# Stepwise edits to a nanobody against a *Chryseobacterium oleae* sorting-domain protein

The target is a Por secretion system C-terminal sorting domain-containing protein from *Chryseobacterium oleae*; the sequence may represent a single domain.

Target sequence: MWTFGDGTTSTVINPVHLYAASGTYTVSLKVTKNSCSETFTKTINTSQLSVSDYAVKKFQFYPNPVSDTGFLKTEKFIKEIEIYSIDGRKIKTLPYSKVNDIKIDFSAYSKGIYILTILFEDGNSERLKIIKE

Starting nanobody (VHH) sequence: QVQLQESGGGLVQAGGSLRLSCAASRSISSISAMNWYRQPPGMQRELVATIRRDGSLTYADSVKGRFTISRDRARNTVYLQMNSLKPEDTGVYYCNARLLNEEDLSFSDYWGQGTQVTVSS

The predicted pose of the binder on its target:
């Protein structure tokens, strides 16, 4: 049928998610219709989302799950990071200025799920779920 | 959306007990945390007790050992049992629900109308 990734599919290149880096990627889709089967190959730029579920990432956090240190890379400059527990209690506020590639220390946090709110200097925000192990 | 309705307030003598109830319009099992706040006369609203989705509890130091928060999932209700009441426990008690929106990971707070608790000496 379609191949993406990882784990589950006859996919092209792996989940290194080269989509986060500038580059061209090849995705294959096999389509079977009644009496015919065809394979379509597409070259994917980082700006294209069509057949496979590639979220266009304005930001990337890794590793997730995180043990000690998490790395956050964003397109826009970060003004502030807020870390919340799953029940909505704010745990930490980390201010920044003119950076979009940062390290966040999780070594002292208990295992569990956290919500990271990224406030950008343009006033917009994004949120992601972090698994701490 | 969550609608919250408090009940059980009233006038009580010092040393007495009251049990507050907070009925929720949706399952409290899906709510990230349920809280009781109070606003004493002429003062800011303060957190009194929390029950979280995982069952863990937190109390303000001023009420530890006297107040107990609990829930009844079948009735979608959270309770605050208040024992050994003191005049300084007087105030309007508010129920609060904090929800995580799973689609955008934002938190929303919902508040009840409040119920008056008056502890006379």
């Amino acid at each position: 049928m379609w191949t993406f990734g990882d784990g589950t599919t006859s996919t092209v290149i792996n989940p290194v998610h080269l989509y986060a880096a500038s580059g061209t990627y090849t995705v294959s889709l096999k389509v079977t219709k009644n009496s015919c089967s065809e394979t379509f190959t597409k070259t994917i730029n980082t700006s294209q989302l069509s057949v496979s579920d590639y979220a266009v990432k304005k930001f990337q956090f890794y590793p997730n799950p995180v043990s000690d240190t998490g790395f956050l890379k964003t397109e826009k400059f970060i003004k502030e990071i807020e870390i919340y527990s799953i029940d909505g209690r704010k745990i930490k506020t980390l201010p920044y200025s003119k950076v979009n590639d940062i390290k966040i220390d999780f070594s002292a946090y208990s295992k569990g799920i956290y919500i990271l709110t990224i406030l950008f200097e343009d006033g917009n925000s994004e949120r992601l779920k972090i698994i701490k192990e | 959306q969550v609608q919250l309705q408090e009940s059980g307030g009233g006038l009580v003598q010092a040393g007495g007990s009251l049990r507050l109830s907070c009925a929720a319009s949706r399952s409290i099992s899906s709510i990230s945390a349920m809280n009781w706040y109070r606003q004493p006369p002429g003062m800011q609203r303060e957190l009194v007790a929390t029950i979280r989705r995982d069952g863990s509890l937190t109390y303000a130091d001023s009420v530890k050992g006297r107040f107990t928060i609990s829930r009844d999932r079948a009735r979608n209700t959270v309770y605050l049992q208040m024992n050994s009441l003191k005049p300084e426990d007087t105030g309007v008690y508010y129920c609060n629900a904090r929800l995580l929106n799973e689609e955008d990971l934002s938190f929303s707070d919902y508040w009840g109308q409040g119920t008056q608790v008056t502890v006379s000496s």

Numbering is sequential along each chain and follows no antibody scheme. The target site comprises a loop (I86, D87, G88, R89) and neighboring strand residues (Y84, S85, I115, S125, R127, L128, K129). All structures and effects described here are computed, and none has been confirmed by experiment.

Initially, the binder's CDR1 and CDR2 meet target D87 through S32 and R52. CDR3 supplies hydrophobic contacts through L100, L105 and F107, a hydrogen bond from R98 to the target G88 backbone, and a salt bridge from E102 to target K129. Each step edits the working design, the best so far, and is compared with it.

## 1. A33V+T50S+D104R

A33V+T50S+D104R is predicted to bind much worse. Beforehand, binder A33 grazes target D87, T50 makes no lasting contact, and D104 just reaches target R127. The variant cannot be placed reliably on the target. A bulkier valine might crowd D87, or the new arginine might repel R127, but the edits cannot be judged separately. All are discarded.

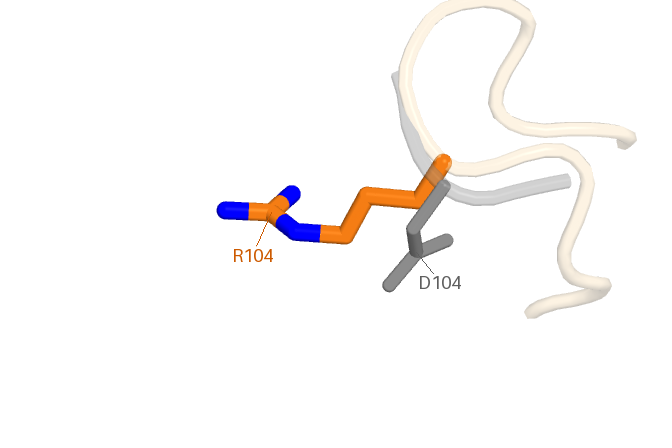
D104R, with the old side chain in gray and the new in orange; target residues, blue in the close-ups, are too distant to be drawn here. These views use one predicted model apiece and draw its polar contacts as dashes; the description keeps to bonds found in a majority of the models.

## 2. R52T+T58D+D104G

R52T+T58D+D104G is computed to be strongly unfavorable. Binder R52 forms a salt bridge with target D87, despite lying near the positive target R89, while T58 and D104 have little or no contact. No dependable complex emerges after the edits. Trading the arginine for a short, neutral threonine is a plausible cause, though untested alone. The starting sequence remains the working design.

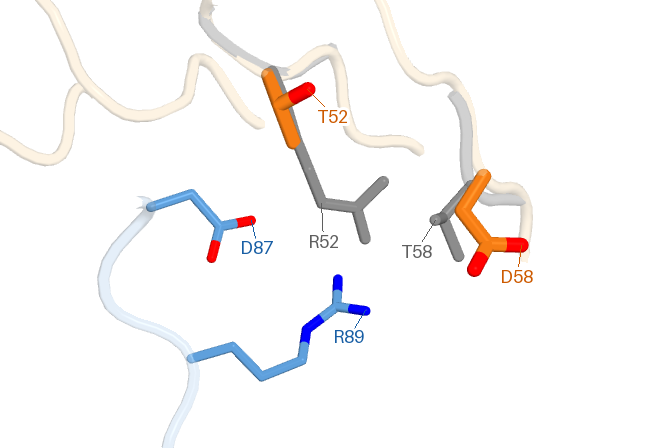
R52T+T58D, laid onto the earlier design's pose, with target D87 and R89.

## 3. T58Y

The predicted effect of T58Y is negative. The original CDR2 threonine does not consistently touch the target, and with the larger tyrosine the binder's placement is uncertain. The contacts therefore offer no explanation, and the edit is not retained at this step.

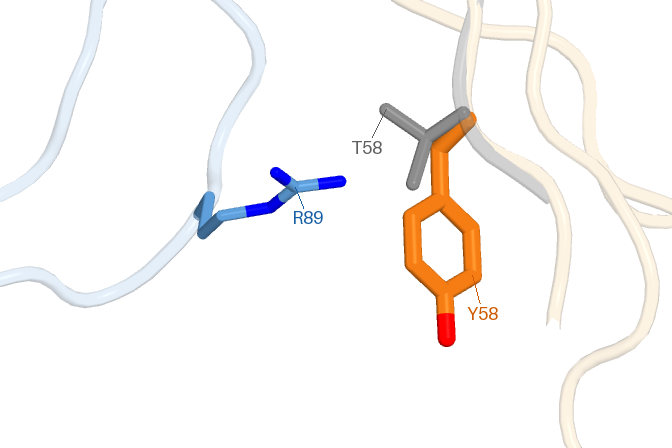
T58Y, laid onto the earlier design's pose, with target R89.

## 4. L100V+D104Y+S106E

L100V+D104Y+S106E is predicted to impair binding severely. Binder L100 rests against target I86 and I115, whereas D104 and S106 only brush target R127. The variant has no well-defined binding position. The shorter valine may fail to reach the isoleucines, although the other edits could also be responsible. None is kept.

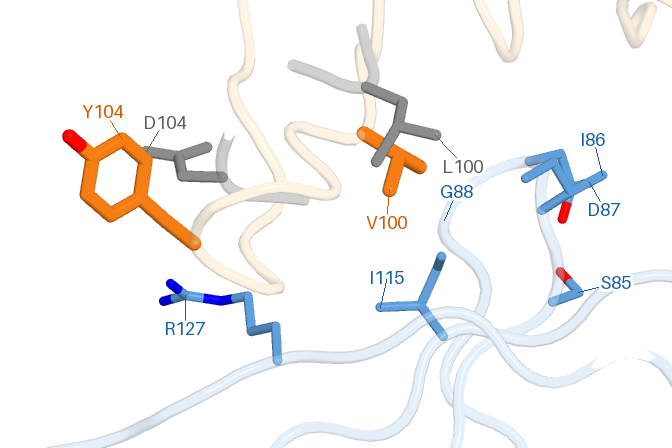
L100V+D104Y, laid onto the earlier design's pose, with target S85, I86, D87, G88, I115 and R127.

## 5. L105D

L105D is predicted to destabilize the complex greatly. The CDR3 leucine lies across target I115, R127, L128 and K129, and its replacement leaves no trustworthy pose. Although R127 and K129 are positive, their long side chains also offer nonpolar surface. This patch probably favors a hydrophobic partner over a short carboxylate that is costly to strip of water. L105 stays.

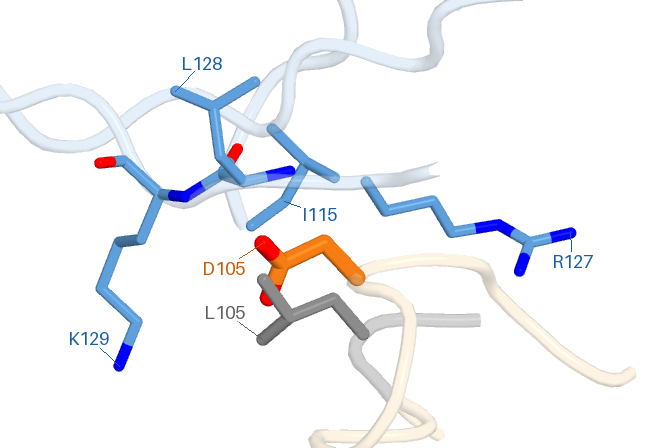
L105D, laid onto the earlier design's pose, with target I115, R127, L128 and K129.

## 6. R98S

For R98S, the predicted effect is strongly negative. Binder R98 leans on target G88 and hydrogen bonds to its backbone; the serine variant finds no convincing position. Serine is presumably too short to reach the loop, and it also removes a positive charge near target D87. The arginine is preserved.

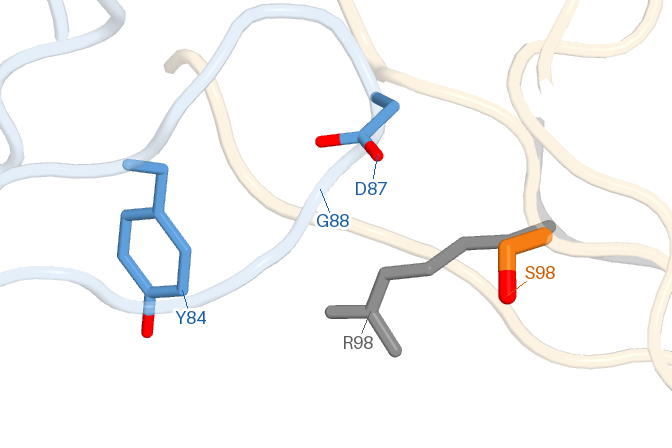
R98S, laid onto the earlier design's pose, with target Y84, D87 and G88.

## 7. T58Y+S106R+F107W

T58Y+S106R+F107W is predicted to improve binding. Binder W107 covers the same target residues as the phenylalanine (Y84, I86, D87, G88 and I115) and adds a hydrogen bond to the I86 backbone. The indole NH offers a donor that phenylalanine lacks. Binder R106 now lies against target R127, which serine only skimmed; arginines can associate through their flat guanidinium groups despite sharing a charge. Y58 makes no persistent contact.

Elsewhere, binder S32 and L100 lose their contacts with target D87 and I86, respectively, and R98 loses its hydrogen bond to target G88. Since T58Y alone is computed to be unfavorable in step 3, the CDR3 edits are the likelier source of the gain, but neither is isolated. All three enter the working design.

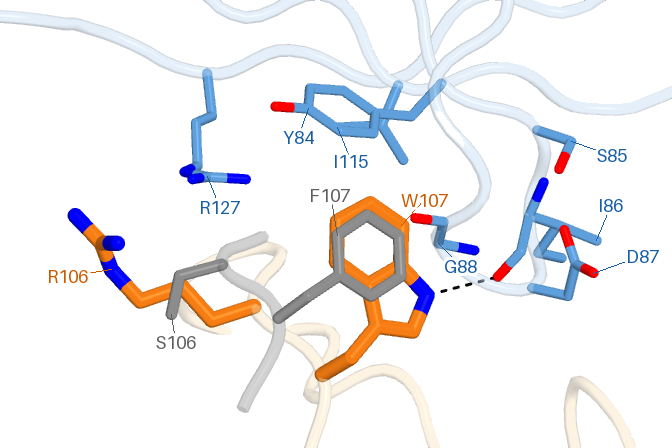
S106R+F107W, with target Y84, S85, I86, D87, G88, I115 and R127.

## 8. S32T+R53S+L57T+D104S

S32T+R53S+L57T+D104S is computed to be strongly favorable. At binder position 32, a hydrogen bond to the target I86 backbone gives way to packing against that residue, which suits threonine's extra methyl group. Position 53 loses its faint contact with I86, position 57 stays off the target, and position 104 remains at the edge of target R127.

Binder T50 and Y58 now meet target D87 and R89, respectively, while binder R98 stops packing against D87. This suggests that CDR2 settles more closely around the target loop, though no single edit can be credited. The whole set is carried forward.

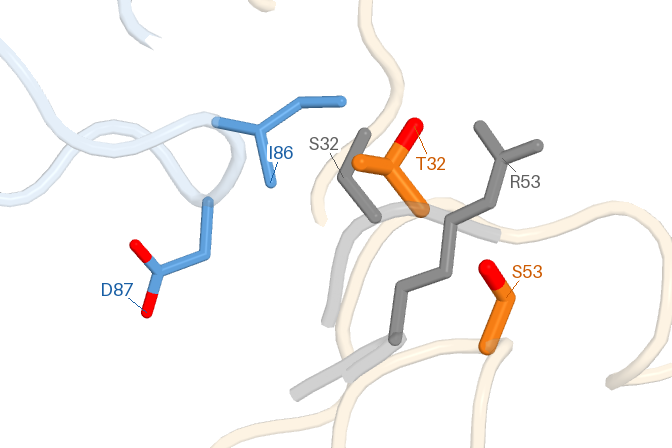
S32T+R53S, with target I86 and D87.

## 9. T32S+Y58I+S104D+R106S

T32S+Y58I+S104D+R106S is predicted to bind far worse. Binder S32 still touches target I86, I58 still touches target R89, and D104 remains marginal. S106, however, only brushes target R127, and binder T50 loses target D87, although L100 gains target I115. Less coverage of R127, or the absence of an aromatic ring beside R89, could account for the decline, but the causes are not separable. The working design is unchanged.

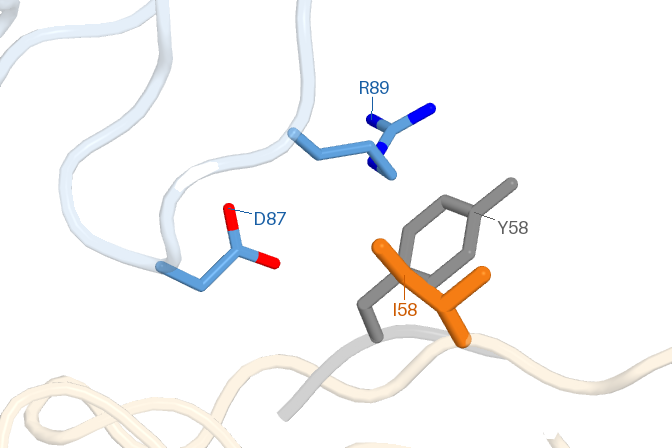
Y58I, with target D87 and R89.

## 10. L100H+L105R+R106G

L100H+L105R+R106G is predicted to destabilize the complex markedly. Before editing, binder L100 contacts target I86, L105 spans target I115 and R127–K129 with a backbone hydrogen bond to R127, and R106 flanks R127. Afterward the binder adopts a different pose. H100 has no stable partner, R105 grazes target I102 and K103, and G106 grazes target V99, D101 and I102.

As in step 5, a charged residue at position 105 may be ill suited to the original patch, though here the accompanying edits also remove nonpolar surface. The variant is dropped.

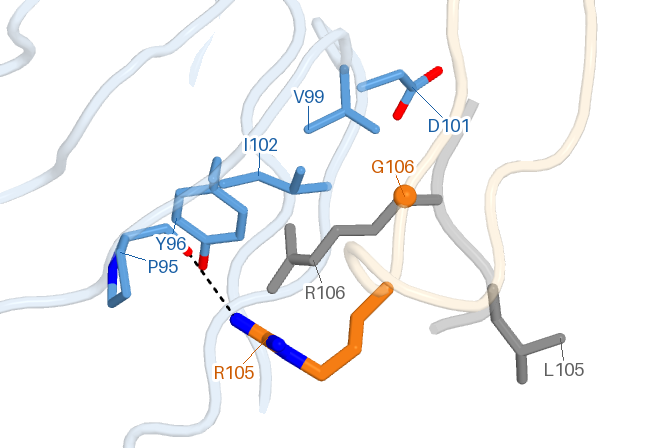
L105R+R106G, with the old binder laid onto the new pose, beside target P95, Y96, V99, D101 and I102.

## 11. W107S

W107S is computed to be highly unfavorable. The binder's tryptophan spans target Y84, I86, D87, G88 and I115 and hydrogen bonds to the I86 backbone. With serine, no reliable arrangement is found. Both phenylalanine and tryptophan cover this surface, which suggests that a large ring serves as an anchor that a small polar residue cannot replace. W107 remains.

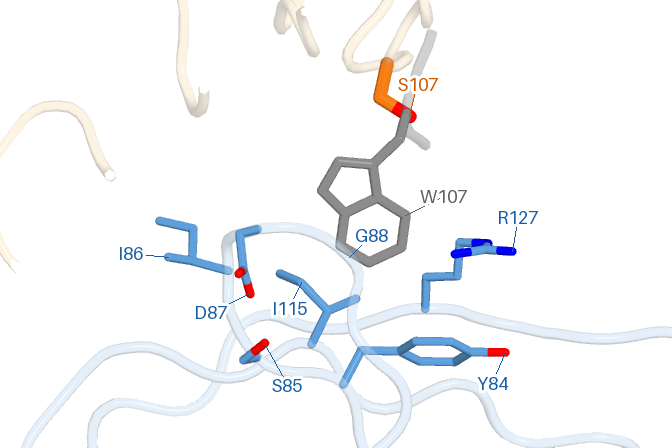
W107S, laid onto the earlier design's pose, with target Y84, S85, I86, D87, G88, I115 and R127.

## 12. Y58T

The reversion Y58T is predicted to impair binding. Binder position 58 loses its contact with target R89, and binder A33 and T50 both disengage from target D87. An aromatic ring is a good partner for arginine and may help seat the binder on this loop. Because tyrosine is computed to be unfavorable in the starting sequence, its benefit appears to depend on the other edits present. Y58 is kept.

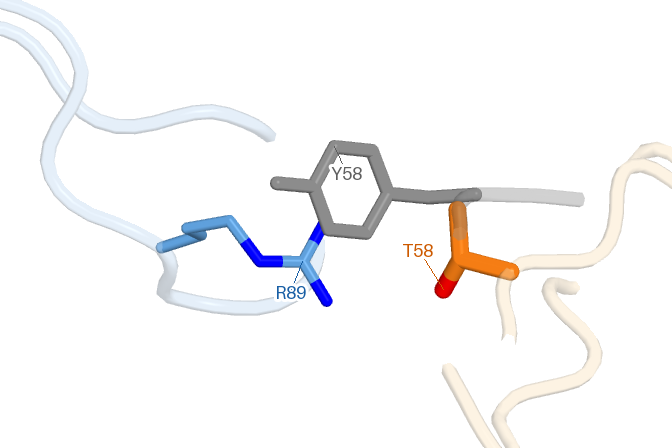
Y58T, with target R89.

## 13. S56G

S56G is predicted to stabilize the complex. Neither residue at this CDR2 position holds a contact with the target, and binder R52 loses its salt bridge to target D87 while still resting against it. The contacts do not explain the gain; glycine may let the CDR2 backbone turn more easily. The edit joins the working design.

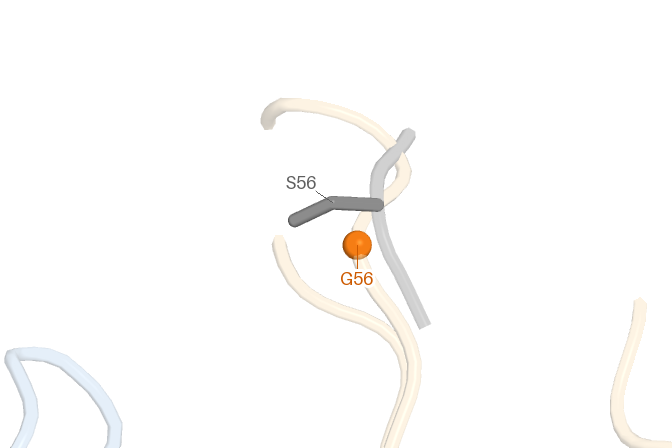
S56G, with no target residue near enough to be drawn.

## 14. R52H

With R52H, the binder is predicted to bind much worse. Histidine keeps the arginine's contact with target D87 and also touches target I86, so lost contacts are not the explanation. Even without a direct salt bridge, a long, positive side chain may complement D87 better than a mostly neutral ring, a reading consistent with step 2. R52 is retained.

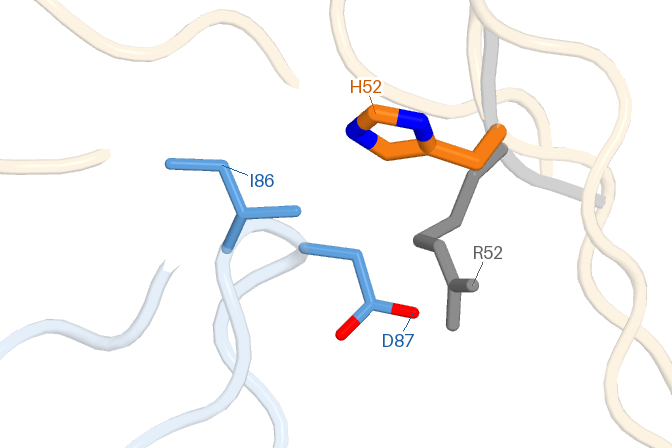
R52H, with target I86 and D87.

## 15. A33G

A33G has a large negative predicted effect. The CDR1 alanine sits against target D87, which glycine scarcely reaches, and binder L100 also loses target I86. The methyl group probably fills a small space beside the target loop, and may also restrain the binder's backbone. The edit is not adopted.

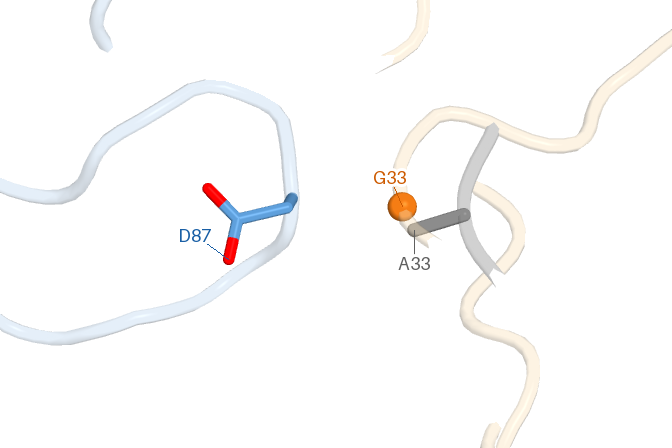
A33G, with target D87.

## The best design and what the target favors

The best design is the working design from step 13, carrying S32T+R53S+S56G+L57T+T58Y+D104S+S106R+F107W. It is predicted to bind far better than the starting nanobody, with a confidently modelled interface.

Final sequence: QVQLQESGGGLVQAGGSLRLSCAASRSISSITAMNWYRQPPGMQRELVATIRSDGGTYYADSVKGRFTISRDRARNTVYLQMNSLKPEDTGVYYCNARLLNEESLRWSDYWGQGTQVTVSS

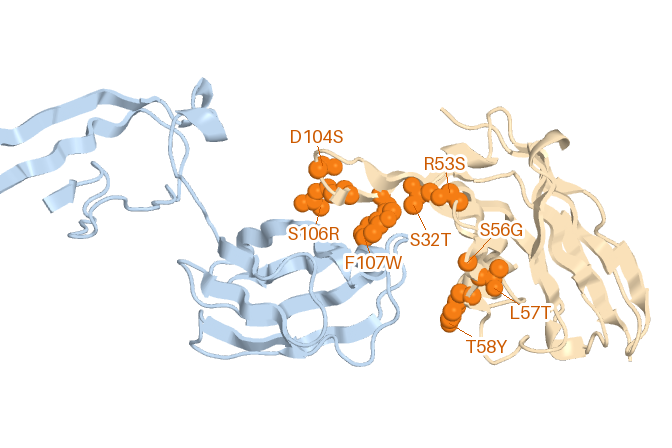
The final complex, with the target in pale blue, the binder in pale orange and side chains that differ from the start as orange spheres.

The predictions favor a binder that surrounds the target's I86–R89 loop and covers the adjacent strands. In CDR3, they favor a large aromatic at 107, over target Y84, I86–G88 and I115, and a hydrophobic leucine at 105, over target I115 and R127–K129. Around target D87, they favor alanine at binder position 33 and arginines at 52 and 98, with R98 bonding to the D87 backbone in the final model. Binder Y58 is preferred beside target R89, but only in the edited background, and glycine is preferred at 56 without touching the target.

Binder T32 and L100 against target I86, T50 against D87, R106 against R127 and E102 paired with K129 complete the interface, although none is tested alone. The predictions argue against shrinking binder residues 33, 98 or 107, replacing R52, or placing a charge at 105. Charge matching alone is a poor guide here: aspartate at 105 is disfavored beside the target's basic residues, while the best design sets one arginine against another.